# Editing a minibinder against HutD

The target is HutD from Micrococcaceae, and the sequence shown may be just one domain of it. The site consists of its N-terminal strand, neighboring strands and loops, and its C-terminal tail.

Target: MRLVLRAGSHREVADGALEVAASPDTPRRERWQWDIRVFEAATAPNGSQRKGVPVSANLGRGDGSASRIEVRADAELVRPEIQVRSVGTGFDVKRELQEVVAVIVGSGSALAEGRHRLRELDALILEGDDPYFLRMEPGPDFDATVAVIRLKGTGSIGWVP

Starting minibinder, 63 residues: RRRRRHNYVLVVARVLRNRNGRPERVIYYLYLEDGIWTLEYRANGYQIERFSDDPRELLAVIA

The two are predicted to dock like this:
Amino acid sequence: MRLVLRAGSHREVADGALEVAASPDTPRRERWQWDIRVFEAATAPNGSQRKGVPVSANLGRGDGSASRIEVRADAELVRPEIQVRSVGTGFDVKRELQEVVAVIVGSGSALAEGRHRLRELDALILEGDDPYFLRMEPGPDFDATVAVIRLKGTGSIGWVP
Amino acid sequence: RRRRRHNYVLVVARVLRNRNGRPERVIYYLYLEDGIWTLEYRANGYQIERFSDDPRELLAVIA
């Protein structure tokens, strides 16, 4: 099974960011593990008040601006990584056991498995029994840039069944 | 048709408790497009699409 979270529904959070995904999704009594947030490039976030270790990268947008992708995780549970890259002519997303992978489109469009179109700020999420191998292919303009986020550990995405 | 985004095979409504413990009406849309089954719904503030080659995996999400 594959999960896509569409950009138009990313949750606004108090620090002026869009929350793409979180584990657990808020508000929770469970132990917080990680979240993924998108900041406008002009926004000056105050991440020092939040728990966890952040990693971040700048992701180019379709309008020529850049957004800052921030992944924050409890280092006791989850080790976050971000890679920003071009889709180019295509590449393979490889996921390890006990790893959550998120792919966020910054600009252009891409096809997951040649079928599932992802557009600006759509997020593909792979976790649990989802594929450990998935081909990402370019859209017709071959101009897609993505953030590939890896969360190694016990992290998962909570949602309403 | 222009009024629908897809040709739905199944449309089911449920009342579920959301992440805040409050009742939320969730409408599930199931369709087959380009050889792929999709379950589309909005829950907990997310617009969700789940894809599968086996529609039974998607029906289990509703159950």
């Amino acid at each position: 099974m594959r999960l896509v979270l569409r950009a138009g529904s990313h949750r606004e959070v108090a620090d002026g960011a869009l929350e793409v995904a979180a584990s657990p999704d808020t508000p929770r009594r469970e132990r917080w593990q990680w979240d993924i947030r998108v900041f406008e490039a002009a926004t000056a976030p105050n991440g020092s008040q939040r728990k966890g270790v952040p990693v971040s990268a700048n992701l180019g947008r379709g309008d020529g601006s850049a957004s800052r992708i921030e992944v924050r995780a409890d280092a006791e549970l989850v080790r976050p990584e971000i890679q920003v890259r071009s889709v180019g002519t295509g590449f393979d997303v490889k996921r390890e056991l006990q790893e959550v992978v998120a792919v966020i489109v910054g600009s252009g469009s891409a096809l997951a498995e040649g079928r599932h179109r992802l557009r600006e700020l759509d997020a593909l999420i792979l976790e649990g029994d989802d594929p450990y191998f998935l081909r990402m292919e370019p859209g017709p303009d071959f101009d897609a840039t993505v953030a590939v986020i890896r969360l190694k550990g016990t992290g998962s995405i909570g949602w309403v069944p | 048709r222009r009024r629908r985004r897809h040709n739905y095979v199944l449309v089911v409504a449920r009342v579920l408790r959301n992440r805040n413990g409050r009742p939320e009406r969730v409408i599930y849309y199931l369709y087959l497009e380009d050889g792929i089954w999709t379950l589309e719904y909005r829950a907990n503030g997310y617009q969700i699409e789940r894809f599968s080659d086996d529609p039974r995996e998607l029906l289990a999400v509703i159950a």

All structures and outcomes here come from computation rather than experiment.

In the starting model, the binder's fourth strand pairs with the target's N-terminal strand: Gln47, Glu49 and Phe51 make backbone hydrogen bonds to target Arg6, Val4 and Arg2. Each design is built on the best so far, called the template. Residues belong to the binder unless marked as the target's.

## Alanine in place of Arg17

Arg17, on the first strand, has no lasting contact with HutD. Versus the template, the alanine design is predicted to bind about equally well. Ala17 only grazes target Arg28, so the long, charged side chain looks dispensable. The template stays, as it does after any tie or loss.

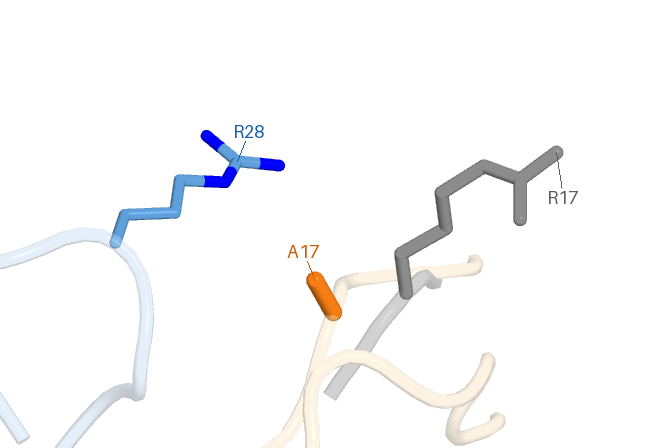
Alanine (orange) in place of Arg17 (gray), with target Arg28 (blue). The close-ups each come from a single predicted structure, whose polar contacts are dashed; only those that persist from model to model count as bonds in the text.

## Arginine in place of both Asn7 and Asn20

Both asparagines sit in loops, Asn7 making no steady contact and Asn20 brushing target Thr26 and Arg28. The predicted outcome for engagement of the target is essentially no change. Neither arginine finds a stable partner, which probably explains why the added charge does so little.

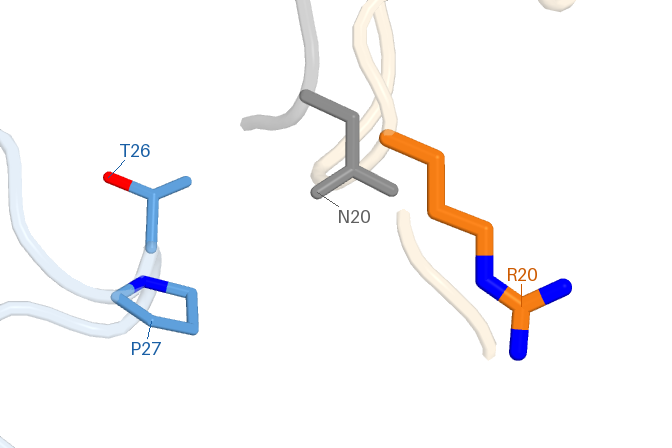
Arginine in place of Asn20, with target Thr26 and Pro27.

## Glutamate in place of Val61

Val61, in the helix, rests against target Met1. With glutamate there, the modelled association seems to deteriorate. The binder can no longer be placed reliably, plausibly because a carboxylate is a poor partner for methionine's nonpolar side chain.

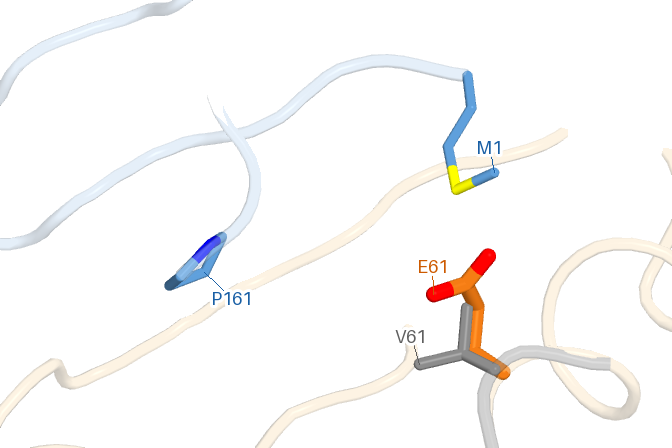
Glutamate in place of Val61, with target Met1 and Pro161.

## Valine in place of Ala43

Ala43, on the third strand, makes no consistent target contact. Valine leaves predicted affinity about as is, and does not engage HutD either. Elsewhere, Asn44 hydrogen-bonds to target Asp25, Ile48 meets target Pro161 and Asp53 pairs with target Arg115, while Gln47 stops packing against target Arg6. These shifts bring no net benefit.

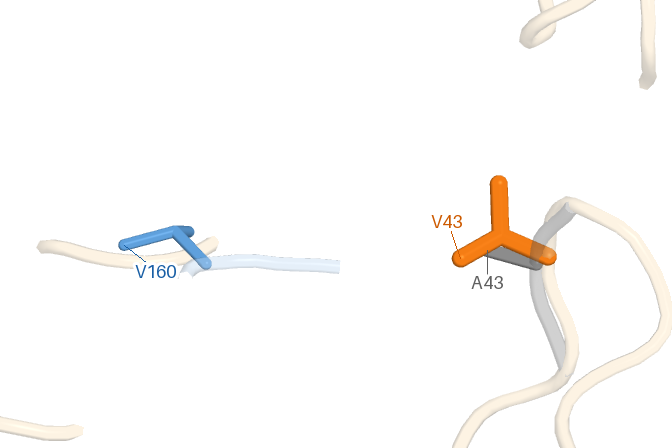
Valine in place of Ala43, with target Val160.

## Phenylalanine in place of Asn20, serine in place of Glu49

Asn20 skims target Thr26 and Arg28, while Glu49 has a salt bridge to target Arg6 besides its backbone bond. In this mutant, computed binding is preserved. Phe20 leans on target Pro27, and Ser49 keeps the backbone bond while hydrogen-bonding to target Arg6. The salt bridge may be replaceable, though the two edits could also offset each other.

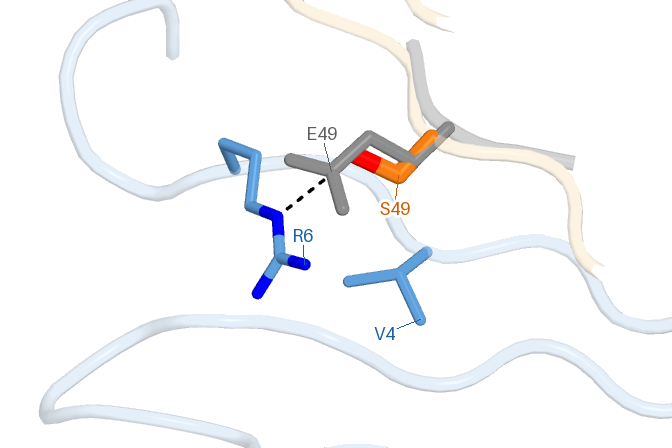
Serine in place of Glu49, with target Val4 and Arg6.

## Arginine in place of Glu57

Glu57, in the helix, lightly touches target Met1. Against the template, this charge reversal is expected to bind about as well. Arg57 only brushes target Met1 and Asp129, and Tyr41 gains a hydrogen bond to the backbone of target Pro161. The position seems too peripheral for its charge to matter much.

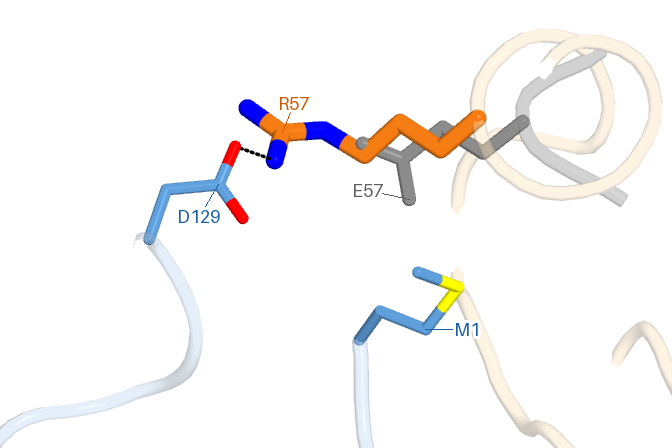
Arginine in place of Glu57, with target Met1 and Asp129.

## Lysine in place of Arg42

Arg42, on the third strand, just reaches target Ser9. The result for modelled engagement is no real change. Lysine keeps the positive charge but has no steady contact, suggesting that the original touch is worth little.

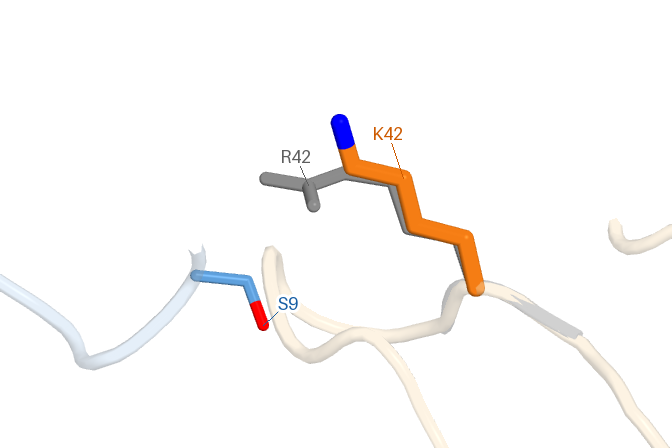
Lysine in place of Arg42, with target Ser9.

## Aspartate in place of Leu16, valine in place of Ile36

Leu16, on the first strand, grazes target Pro161, and Ile36, on the third, lies against target Arg115 and His116. With both edits, the predicted association seems to hold. Asp16 has no lasting contact, while Val36 keeps both partners, so a smaller branched side chain apparently suffices. Ile48 also packs against target Pro161, and Asp53 bridges to target Arg115.

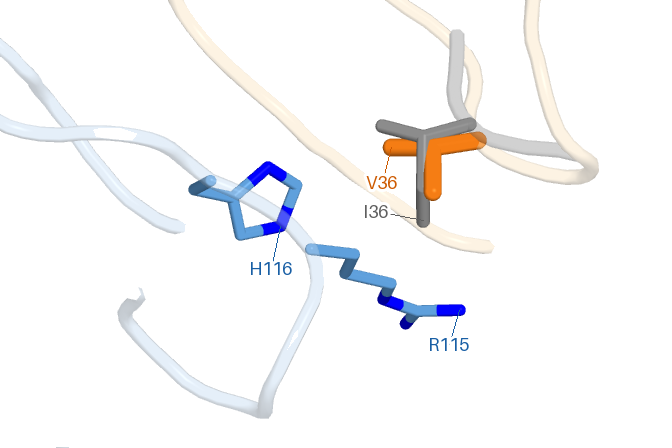
Valine in place of Ile36, with target Arg115 and His116.

## Glutamate in place of Asp53

Asp53, in the loop after the fourth strand, has no steady partner in the template. Glutamate greatly improves predicted affinity, and this design becomes the template.

Glu53 forms a salt bridge with target Arg2. The extra methylene probably lets the same charge reach that arginine, securing one end of the strand pairing. Target His116 also changes partners, losing Ile36 but gaining packing from Thr38 and Glu49, plus a hydrogen bond from the latter.

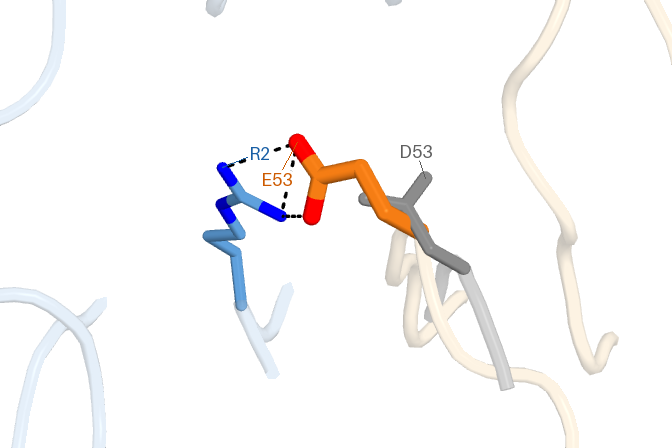
Glutamate in place of Asp53, with target Arg2.

## Phenylalanine in place of Ile48

Ile48, on the fourth strand, lightly contacts target Leu3, Val4, Leu5 and Pro161. The mutant's computed binding is sharply diminished. Phe48 packs against target Leu3 and Leu5, but Gln47 loses its backbone bond to target Arg6, Tyr46 leaves target Leu5, and Ile36 replaces Thr38 against target His116. The bulky ring may be prying the paired strands apart.

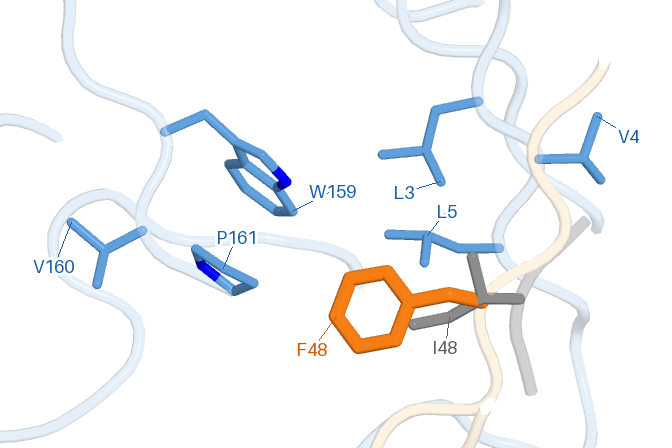
Phenylalanine in place of Ile48, with target Leu3, Val4, Leu5 and Pro161.

## Tryptophan in place of Arg42

Arg42 still makes only glancing contact with target Ser9. Compared with the template, the tryptophan design is predicted to bind similarly. Trp42 does settle against that serine, but such a small polar residue presumably offers little surface to bury.

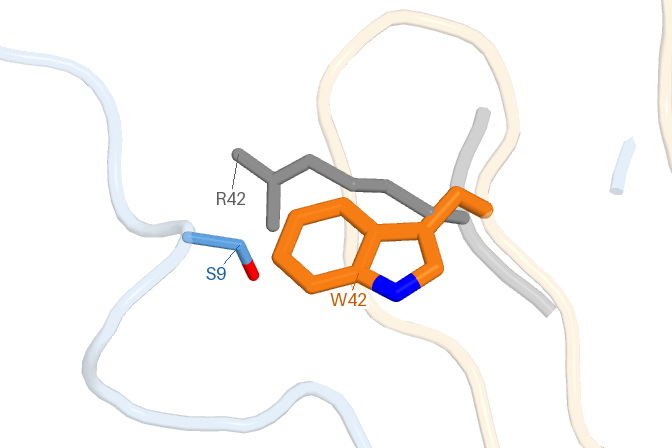
Tryptophan in place of Arg42, with target Ser9.

## Glutamate in place of Phe51

Phe51 bonds to the backbone of target Arg2 and nestles among target Arg2, Val4, His116 and Leu124. The outcome for predicted engagement is a large loss. No dependable bound arrangement emerges, likely because the edit removes broad aromatic packing and puts a charge in a partly nonpolar patch.

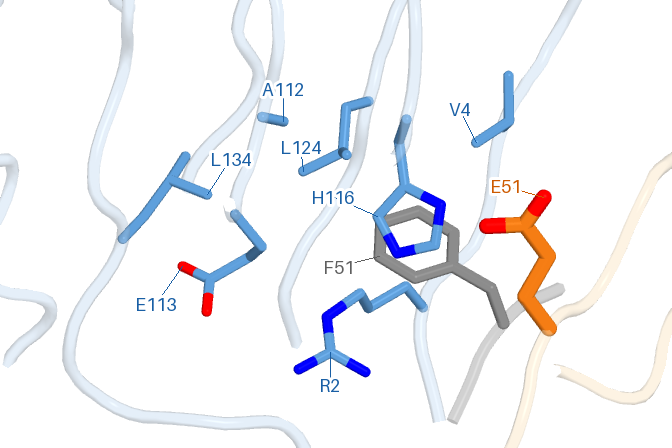
Glutamate in place of Phe51, with target Arg2, Val4, His116 and Leu124.

## Phenylalanine in place of Ala43

In the current template, Ala43 just grazes target Pro161. With phenylalanine, the modelled association seems to improve, and the edit is carried forward. Phe43 packs against that proline, the last residue of the target chain. Aromatic faces suit proline rings, and this one probably spans a gap that valine, tried on the earlier template, cannot.

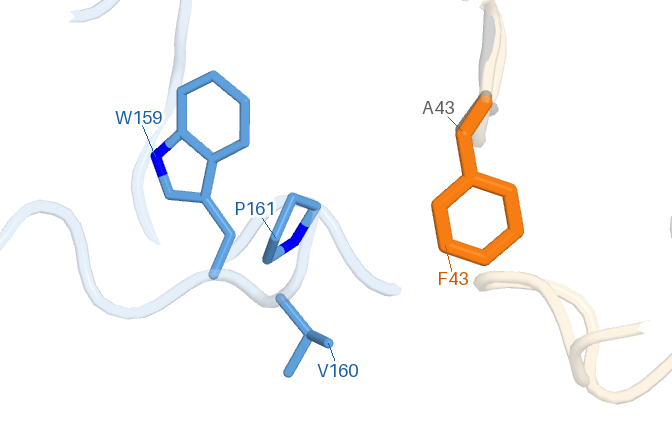
Phenylalanine in place of Ala43, with target Trp159, Val160 and Pro161.

## Valine in place of Gly35, aspartate in place of Phe43

Gly35, in a loop, brushes target Arg115, and Phe43 covers target Pro161. Together the edits severely weaken predicted affinity, leaving the binder's placement uncertain. Losing the ring is a plausible cause, but valine could also strain a loop that needs glycine's flexibility. The two effects cannot be separated here.

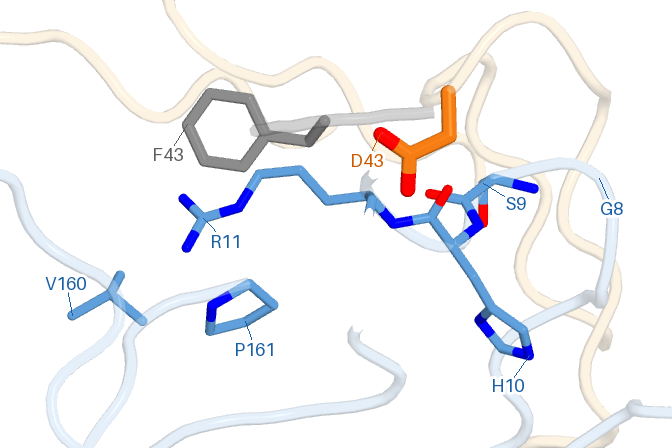
Aspartate in place of Phe43, laid onto the template's pose, with target Ser9, Arg11, Val160 and Pro161.

## Valine in place of Ile48

Ile48 sits loosely against target Leu3, Val4 and Leu5. In the valine mutant, computed binding is greatly diminished. Val48 packs against target Leu5 and Arg19 gains packing with target Arg11, so the contacts do not explain the drop. Since both a larger and a smaller side chain fare badly, isoleucine's particular shape may matter.

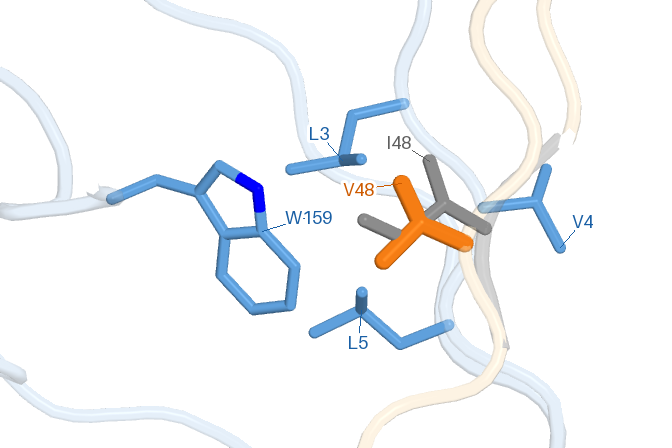
Valine in place of Ile48, with target Leu3, Val4, Leu5 and Trp159.

## Tryptophan in place of Gly35, methionine in place of Tyr41

Gly35 skims target Arg115, while Tyr41, on the third strand, rests on target Pro161. Versus the template, this design is predicted to bind far worse.

Both new residues keep those contacts, but others shift. Ile48 takes over from Tyr46 at target Leu5, and Ile36 from Thr38 at target His116. Glu49 loses its hydrogen bond to that histidine, and Glu53 approaches the like-charged target Glu113. Either edit could be responsible, although both designs lacking Gly35 do poorly.

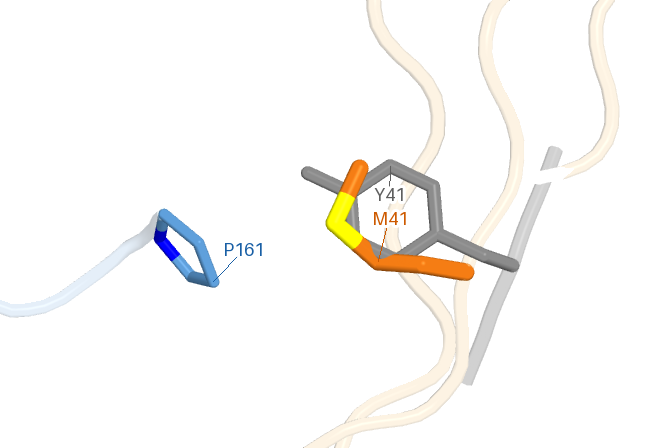
Methionine in place of Tyr41, with target Pro161.

## Aspartate in place of Arg5, valine in place of Thr38

Arg5, in a loop, has no steady target contact, and Thr38, on the third strand, lies against target His116. The outcome for predicted engagement is an improvement, and both edits are kept.

Asp5 has no stable partner either, Val38 stays against the histidine, and Arg19 gains packing with target Arg11. Valine may give the ring a better nonpolar surface, while aspartate may temper the binder's very positive N-terminus. Neither edit is tested alone, so the credit remains unassigned.

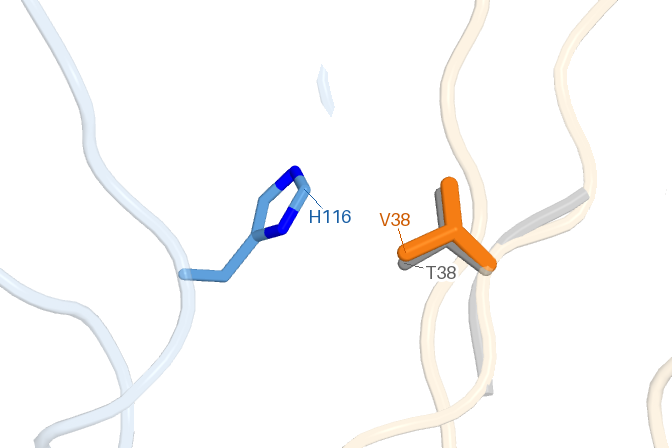
Valine in place of Thr38, with target His116.

## What HutD wants from a binder

The best design overall carries Asp5, Val38, Phe43 and Glu53, and is predicted to bind far better than the start, with a confidently modelled interface.

Final sequence: RRRRDHNYVLVVARVLRNRNGRPERVIYYLYLEDGIWVLEYRFNGYQIERFSEDPRELLAVIA

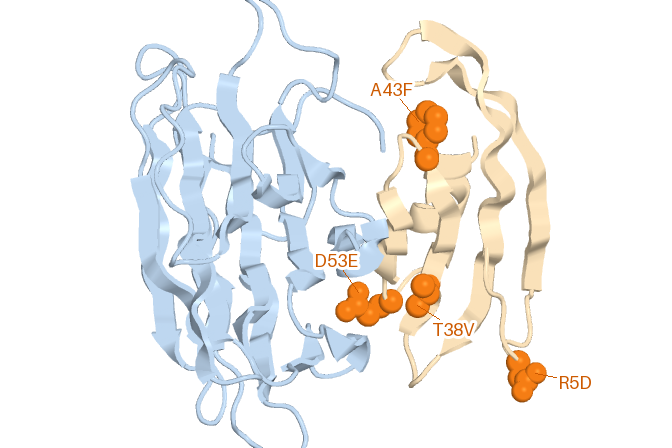
The whole final complex, with the target pale blue, the binder pale orange and side chains that differ from the start as orange spheres.

The predictions favor a strand paired with HutD's N-terminal strand through binder positions 47, 49 and 51, with phenylalanine at 51 and isoleucine at 48. Just beyond it, they prefer glutamate at 53, long enough to reach target Arg2. Around that core, they favor aromatic rings at 43 and probably 41 against target Pro161, a nonpolar residue at 61 against target Met1, and, more tentatively, branched nonpolar residues at 36 and 38 beside target Arg115 and His116.

They argue against negative charge at 51 or 61, and possibly 43, against resizing Ile48, and less certainly against replacing Gly35. The edits tried at 7, 16, 17, 20, 42 and 57 make little predicted difference.